The target is a carboxymuconolactone decarboxylase family protein from Staphylococcus.

Target sequence: MAIVELSDKGHTPYDRILGHVPKIYENWIALGDVLKKEEFLSAELKEEIRKMLAQNNNCLYCKAKGRPEKKFIDDKSIICIGFVDVFITQKGIMPKSSIELLKENLTEQEMVELFVYITFTNCQHQFGSLMSLQPEDGQ

Starting minibinder sequence: DFRRREIREEDVEAFAARRGFDISKLPSFKTLAKILRLLRVASRETGRPAEEFARSFFASAEHYLGITLPEGLEFAREFA

This is the structural model for those sequences.
Amino acid sequence: MAIVELSDKGHTPYDRILGHVPKIYENWIALGDVLKKEEFLSAELKEEIRKMLAQNNNCLYCKAKGRPEKKFIDDKSIICIGFVDVFITQKGIMPKSSIELLKENLTEQEMVELFVYITFTNCQHQFGSLMSLQPEDGQ
Amino acid sequence: DFRRREIREEDVEAFAARRGFDISKLPSFKTLAKILRLLRVASRETGRPAEEFARSFFASAEHYLGITLPEGLEFAREFA
């Protein structure tokens, strides 16, 4: 059971918790929607990264959204996945040289998008964890 | 420094041949060399063994890289 009752605003249990504070909900969803779509990084790669990060935190709701499949063969995607594995192993404290090596393989736009995606995704997982969100099975 | 040489694609390929690894599913040695370079950098700057980073990566990459976790750890020990 989540720590709070679900509001009447939103579609998922996660959204309905955010819906208690409608202005926050609206902006949170808007940013999430922008980040899910392909901009400089593919939507497929970002979804894989989301699953990787979800499997390495305490949000049961987030974990239930699937496990990573890592079905990529292109260099850019594999390097990003490797970077995220290092990020997880280091619990978010990245070696400076790892970031420089990443820069050799990504544009600045791709790097900024990757880093925003990683950090906002973790923010979402930490919120779900704090709220004790459960899988969507009706409680 | 000179003792921490560039991880070259051909050196990775030669190692795989010497060890007799079945790499028929590996998409490219270029990609593997890039991953090993990332693991090396992470290991050297944190002081943690490269095998810790390799274990995380290769435990889930076996499916599409065609490299088993034990083989991945051997690559990491040799190059990272």

All structures and outcomes described here are computed, not measured.

The first variant carries Ser56→Gly in the binder's third helix, where the serine hydrogen-bonds to target Asp85. With this mutation introduced, predicted affinity holds steady, and the starting design remains the running best. Glycine only grazes Asp85, so the hydrogen bond seems to contribute little, as is common when water can take a bond's place.

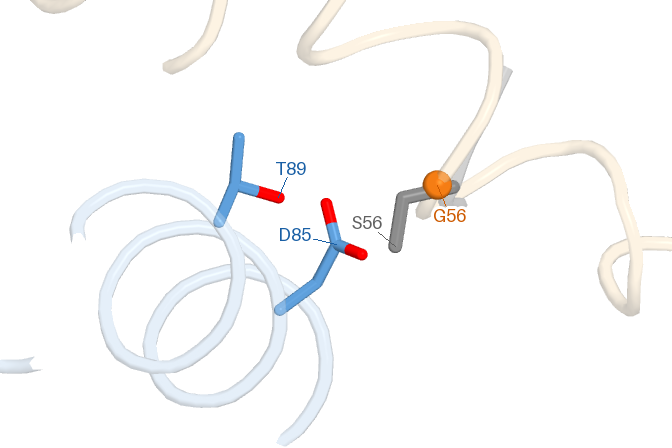
Ser56→Gly beside target Asp85 and Thr89, with the old side chain gray, the new one orange and target residues blue. In every panel, a dashed line is a polar contact in that particular model; some don't hold up in repeat predictions, and the text doesn't count them.

Phe53→Lys replaces a ring in the third helix that rests against target Val86, Thr89 and Gln90. The mutation hurts predicted binding and is set aside. No reliable bound arrangement emerges, but a flexible, charged lysine is probably a poor substitute for a broad nonpolar ring over Val86.

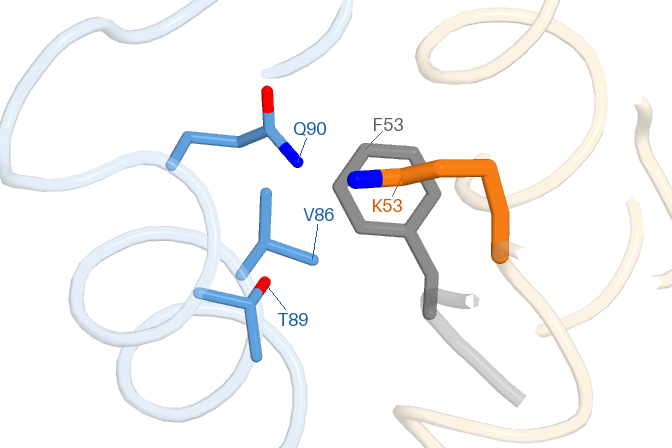
Phe53→Lys with target Val86, Thr89 and Gln90.

Leu39→Phe alters a residue of the second helix that has no consistent contact with the target. This variant is predicted to engage the target more strongly than the running best, and takes its place. The phenylalanine lies against target Val86, suggesting that the larger side chain covers nonpolar surface beyond the leucine's reach.

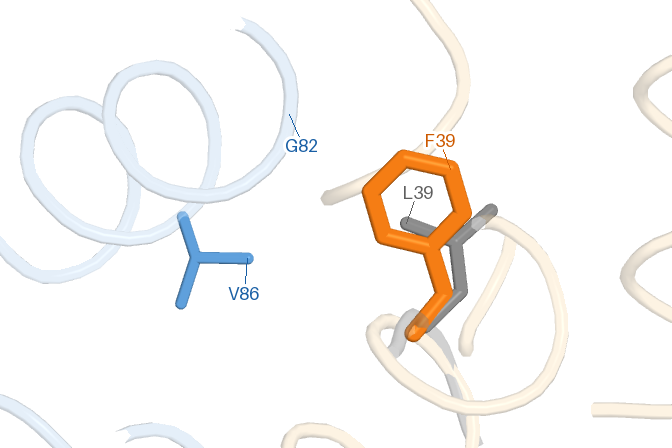
Leu39→Phe with target Gly82 and Val86.

Thr31→Phe, Val41→Asn and Phe57→Met come together. In the second helix, Thr31 hydrogen-bonds to target Asp75 and touches Ile78, while Val41 meets target Ser97 through packing and a backbone hydrogen bond. Phe57, in the third helix, rests on target Ile78 and Gly82. Set against the running best, the variant is a far weaker predicted binder and is dropped. Its placement on the target is too uncertain to interpret, and no single mutation can be blamed.

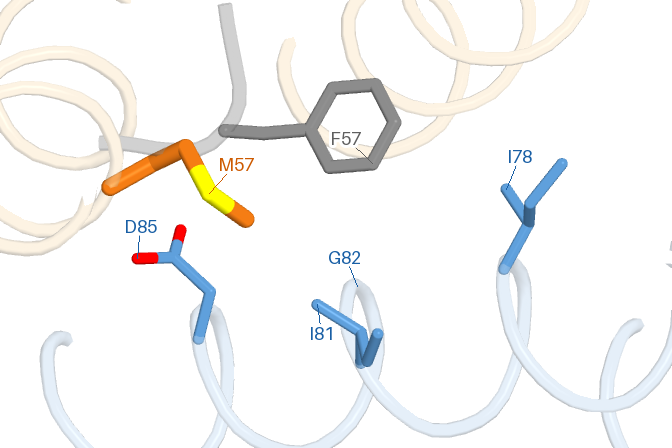
Phe57→Met with target Ile78, Ile81, Gly82 and Asp85.

Ala42→Gly removes a methyl group in the second helix that touches target Val86. Predicted binding goes down, and the alanine stays. Glycine leaves Val86 and only brushes target Pro95 and Ser98, while binder Thr46 loses target Pro95. The methyl probably fills a small space at the interface, and glycine may also loosen the helix.

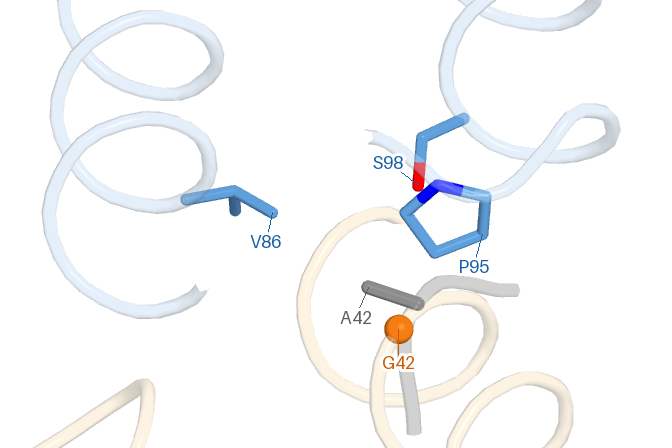
Ala42→Gly with target Val86, Pro95 and Ser98.

Glu45→Ser shortens a side chain of the second helix that lies along target Pro95 and Lys96, hydrogen-bonding to the backbone of Lys96 and Ser97 and to the Ser97 side chain. With serine introduced, predicted affinity falls, so glutamate is retained. Serine still reaches Pro95 and bonds to Ser97, but the bonds to the target backbone disappear. These residues lie at the start of a target helix, where exposed backbone NH groups are natural partners for a carboxylate, which may explain the preference.

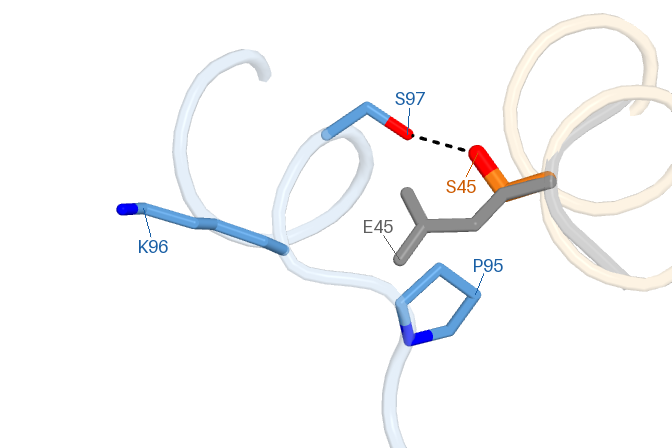
Glu45→Ser with target Pro95, Lys96 and Ser97.

Val41→Leu lengthens the binder residue that touches target Ser97 and forms a backbone hydrogen bond with it. The mutation helps predicted binding and joins the running best. Leucine makes the same contacts, so they do not explain the gain. One possibility is that it steadies the second helix, since leucine suits helices better than the β-branched valine does.

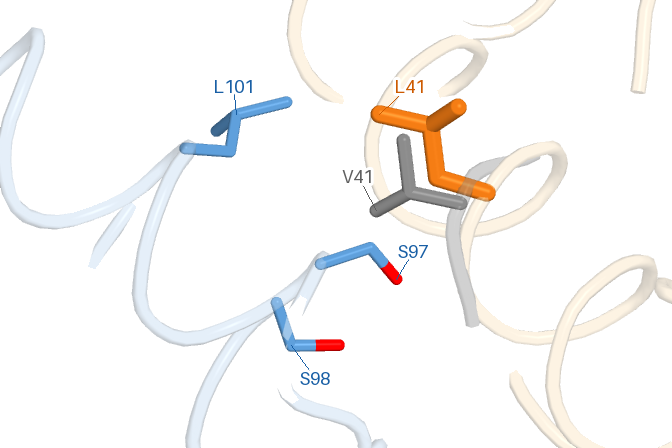
Val41→Leu with target Ser97, Ser98 and Leu101.

Glu6→Arg, Arg37→Asn and Tyr64→Asn are made together. Glu6, in a binder loop, sits near the like-charged target Glu104. Arg37, in the second helix, forms a salt bridge with that glutamate and leans on target Leu101. Tyr64, in the third helix, hydrogen-bonds to target Glu48 and touches Ile81. The variant is predicted to engage the target more strongly and becomes the running best, with all three mutations.

Arg6 now supplies the salt bridge to Glu104, while Asn37 scarcely reaches Leu101. Asn64 hydrogen-bonds to the backbone of target Glu69 and rests against Lys71. Both the relief of charge repulsion and the new hold on the target's loop could help, but their contributions cannot be separated.

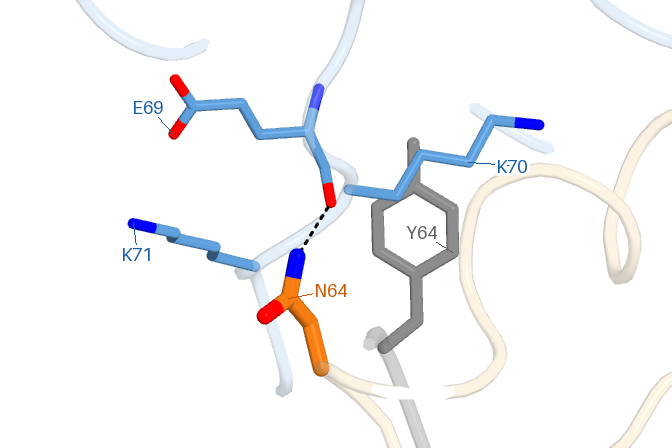
Tyr64→Asn with target Glu69, Lys70 and Lys71, the old binder superposed on the new pose.

Asn64→Trp puts a large ring in place of the amide that contacts target Glu69 and Lys71. Set against the running best, this variant is a weaker predicted binder, and Asn64 stays. Tryptophan spreads over target Met52, Pro68, Lys70 and Ile81, and its backbone bonds to that of Phe72. However, binder Ala42 loses target Val86 and binder Phe57 loses target Ile78. Accommodating the ring appears to shift the binder at the expense of packing elsewhere.

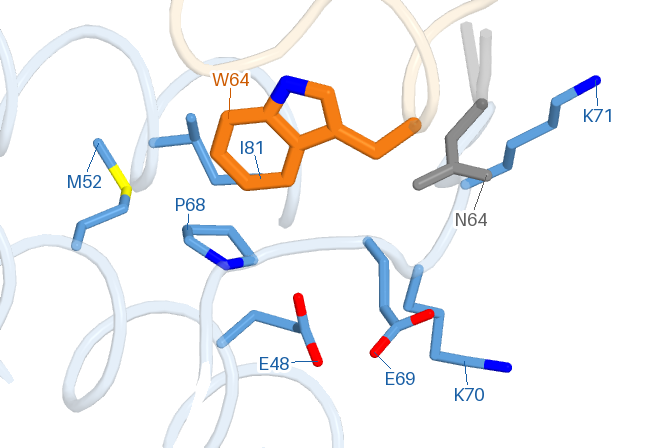
Asn64→Trp with target Glu48, Met52, Pro68, Glu69, Lys70, Lys71 and Ile81, the old binder superposed on the new pose.

Leu41→Ala, Phe57→Met and Ala61→Met are combined. Leu41 has a backbone hydrogen bond with target Ser97, and Ala61, in the third helix, just grazes target Lys70. Phe57 covers target Ile78, Ile81, Gly82 and Asp85, with backbone hydrogen bonds to Lys70 and Asp85. Predicted binding goes down sharply, and none of the mutations is kept. Ala41 preserves its bond and Met61 reaches Ile81, but Met57 loses Ile78 and its backbone bonds. Removing the ring is a plausible cause, though this variant does not isolate it.

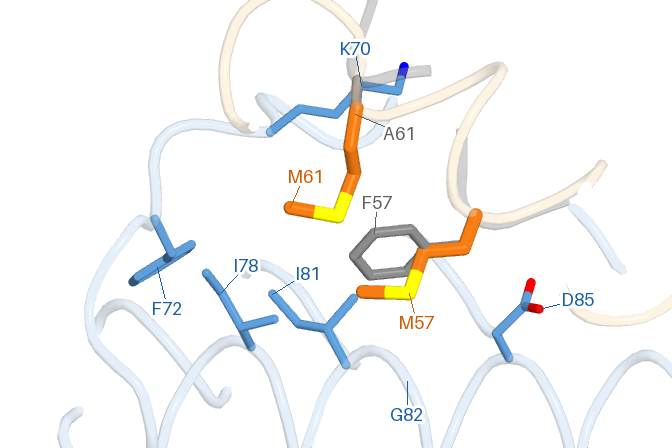
Phe57→Met and Ala61→Met with target Lys70, Phe72, Ile78, Ile81, Gly82 and Asp85.

Ser60→Arg replaces a serine in the third helix that hydrogen-bonds to target Lys70. With arginine introduced, predicted affinity is about unchanged, and the running best keeps its serine. Arginine forms a salt bridge with target Asp85 and touches Met52 and Pro68. Meanwhile the salt bridge from binder Lys30 to target Asp75 goes, as does the bond from binder Asn64 to target Glu69, so gains and losses may cancel.

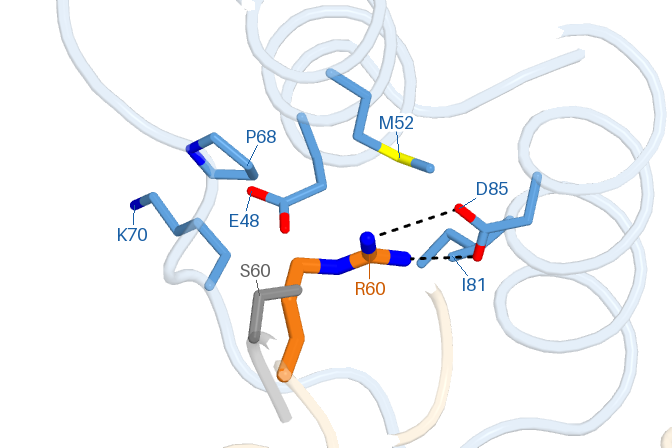
Ser60→Arg with target Glu48, Met52, Pro68, Lys70, Ile81 and Asp85.

Thr31→Leu exchanges the threonine that hydrogen-bonds to target Asp75 and touches Ile78 for a nonpolar residue. The mutation helps predicted binding and is carried forward. Leucine lies across target Ile73, Asp74 and Asp75, and binder Lys34 settles against target Ile78 and Ile79. This wider packing seems to be worth more than the lost hydrogen bond. The earlier variant containing Phe31 had other mutations too, so whether a ring would fit remains open.

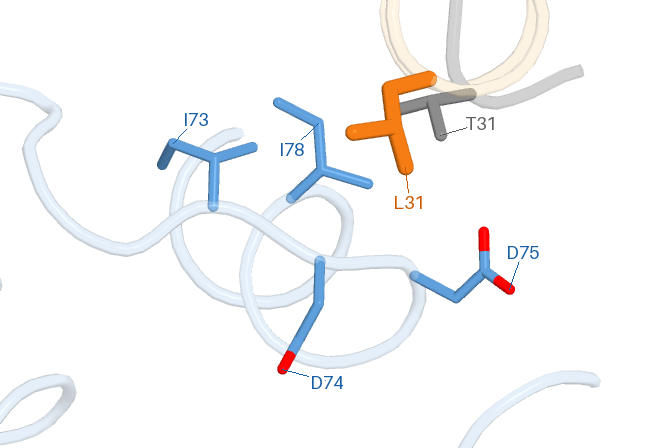
Thr31→Leu with target Ile73, Asp74, Asp75 and Ile78.

Ile35→Ala trims a side chain of the second helix that sits on target Ile78 and Gly82. The variant is predicted to engage the target less strongly than the running best and is discarded. Alanine hardly reaches Ile78, and although binder Leu31 and Phe39 pick up Ile78 and Gly82, they apparently cannot compensate. A target glycine leaves a hollow on its helix that a bulky side chain is probably needed to fill.

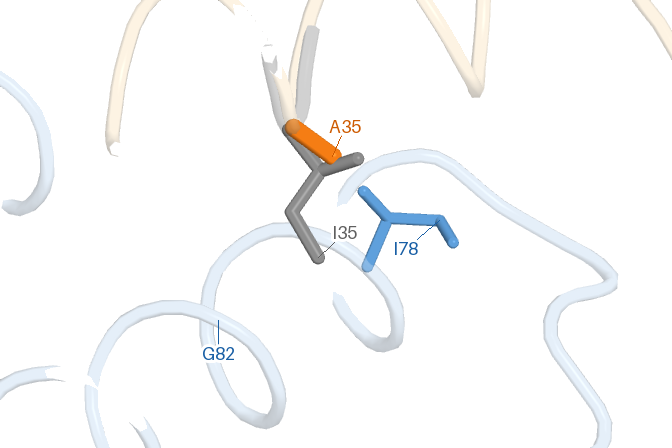
Ile35→Ala with target Ile78 and Gly82.

Phe57→Ile changes the ring that now spans target Lys70, Ile78 and Ile81. Set against the running best, the variant is a much weaker predicted binder, and phenylalanine is retained. Isoleucine touches only Ile81. Nonpolar character alone thus seems insufficient, and the ring's breadth probably matters. Both variants containing Met57 agree with this reading, although each carried other mutations.

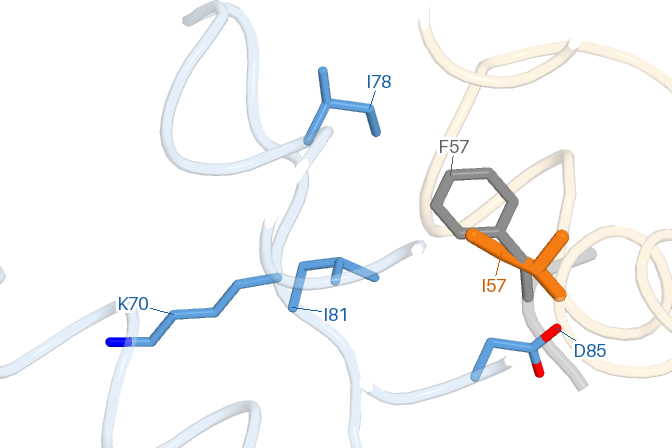
Phe57→Ile with target Lys70, Ile78, Ile81 and Asp85.

Glu45→Ala removes the carboxylate that hydrogen-bonds to target Lys96 and Ser97, along with most of the side chain lying against Pro95 and Lys96. Predicted binding drops steeply, and Glu45 stays. The variant has no dependable docked structure. Serine kept some hydrogen bonding here and cost less, whereas alanine's side chain offers none, which suggests that these polar contacts anchor the binder.

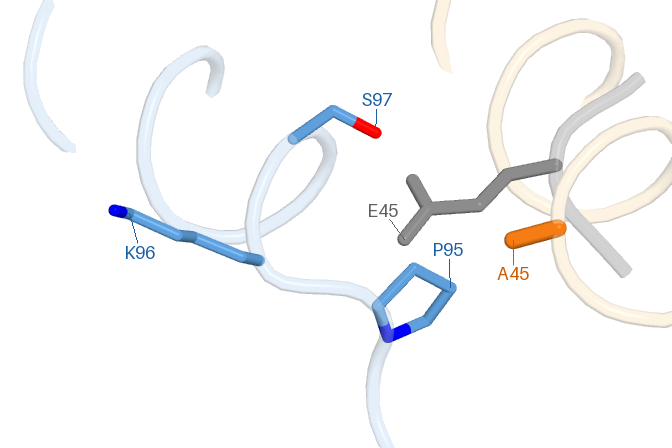
Glu45→Ala with target Pro95, Lys96 and Ser97.

Leu38→Thr alters a residue of the second helix nestled among target Gly82, Val86, Ser98 and Leu101. With threonine introduced, predicted affinity falls far, and the mutation is not kept. Threonine leaves all these partners for target Ser97, which it touches and engages through a backbone hydrogen bond. Binder Lys30 also loses its salt bridge to target Asp75. A short, polar side chain probably cannot fill this largely nonpolar space between target helices.

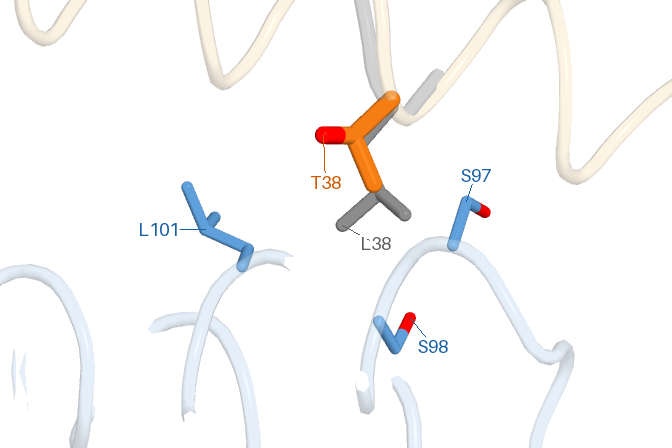
Leu38→Thr with target Ser97, Ser98 and Leu101, the old binder superposed on the new pose.

The best design overall carries Glu6→Arg, Thr31→Leu, Arg37→Asn, Leu39→Phe, Val41→Leu and Tyr64→Asn. It is predicted to bind far more strongly than the starting design, and its interface is modelled with confidence.

Final minibinder sequence: DFRRRRIREEDVEAFAARRGFDISKLPSFKLLAKILNLFRLASRETGRPAEEFARSFFASAEHNLGITLPEGLEFAREFA

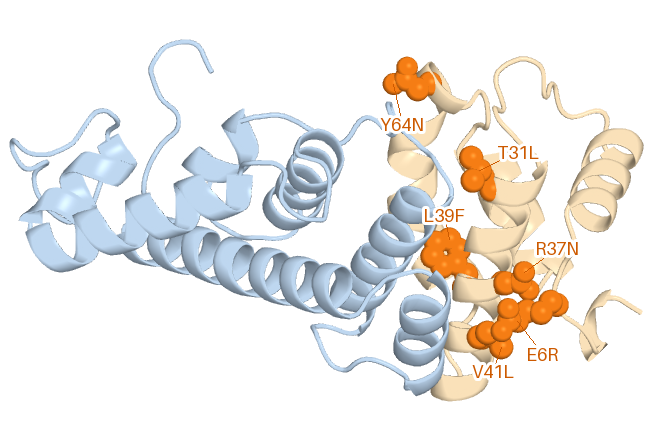
The final complex, with the target pale blue, the binder pale orange and side chains that differ from the start as orange spheres.

The predictions favor a binder that covers the target helix from Ile78 to Gln90 with well-fitted nonpolar side chains. On the binder, that means leucine at 38, isoleucine at 35, phenylalanine at 39, 53 and 57, and the small methyl of alanine at 42, with leucines at 31 and 41 on either flank. The clearest polar requirement is binder Glu45, bonded to the target backbone at Lys96 and Ser97.

Around this core, the favored design pairs binder Lys30 and Lys34 with target Asp75, binder Arg6 with target Glu104, and binder Asn64 with the backbone of target Glu69, though most of these pairings have not been tested singly. Binder positions 56 and 60 tolerate the substitutions tried. The predictions argue against shrinking the core side chains or making them polar, giving up the ring at 57, shortening Glu45, or placing tryptophan at 64, where added contact comes with lost packing elsewhere.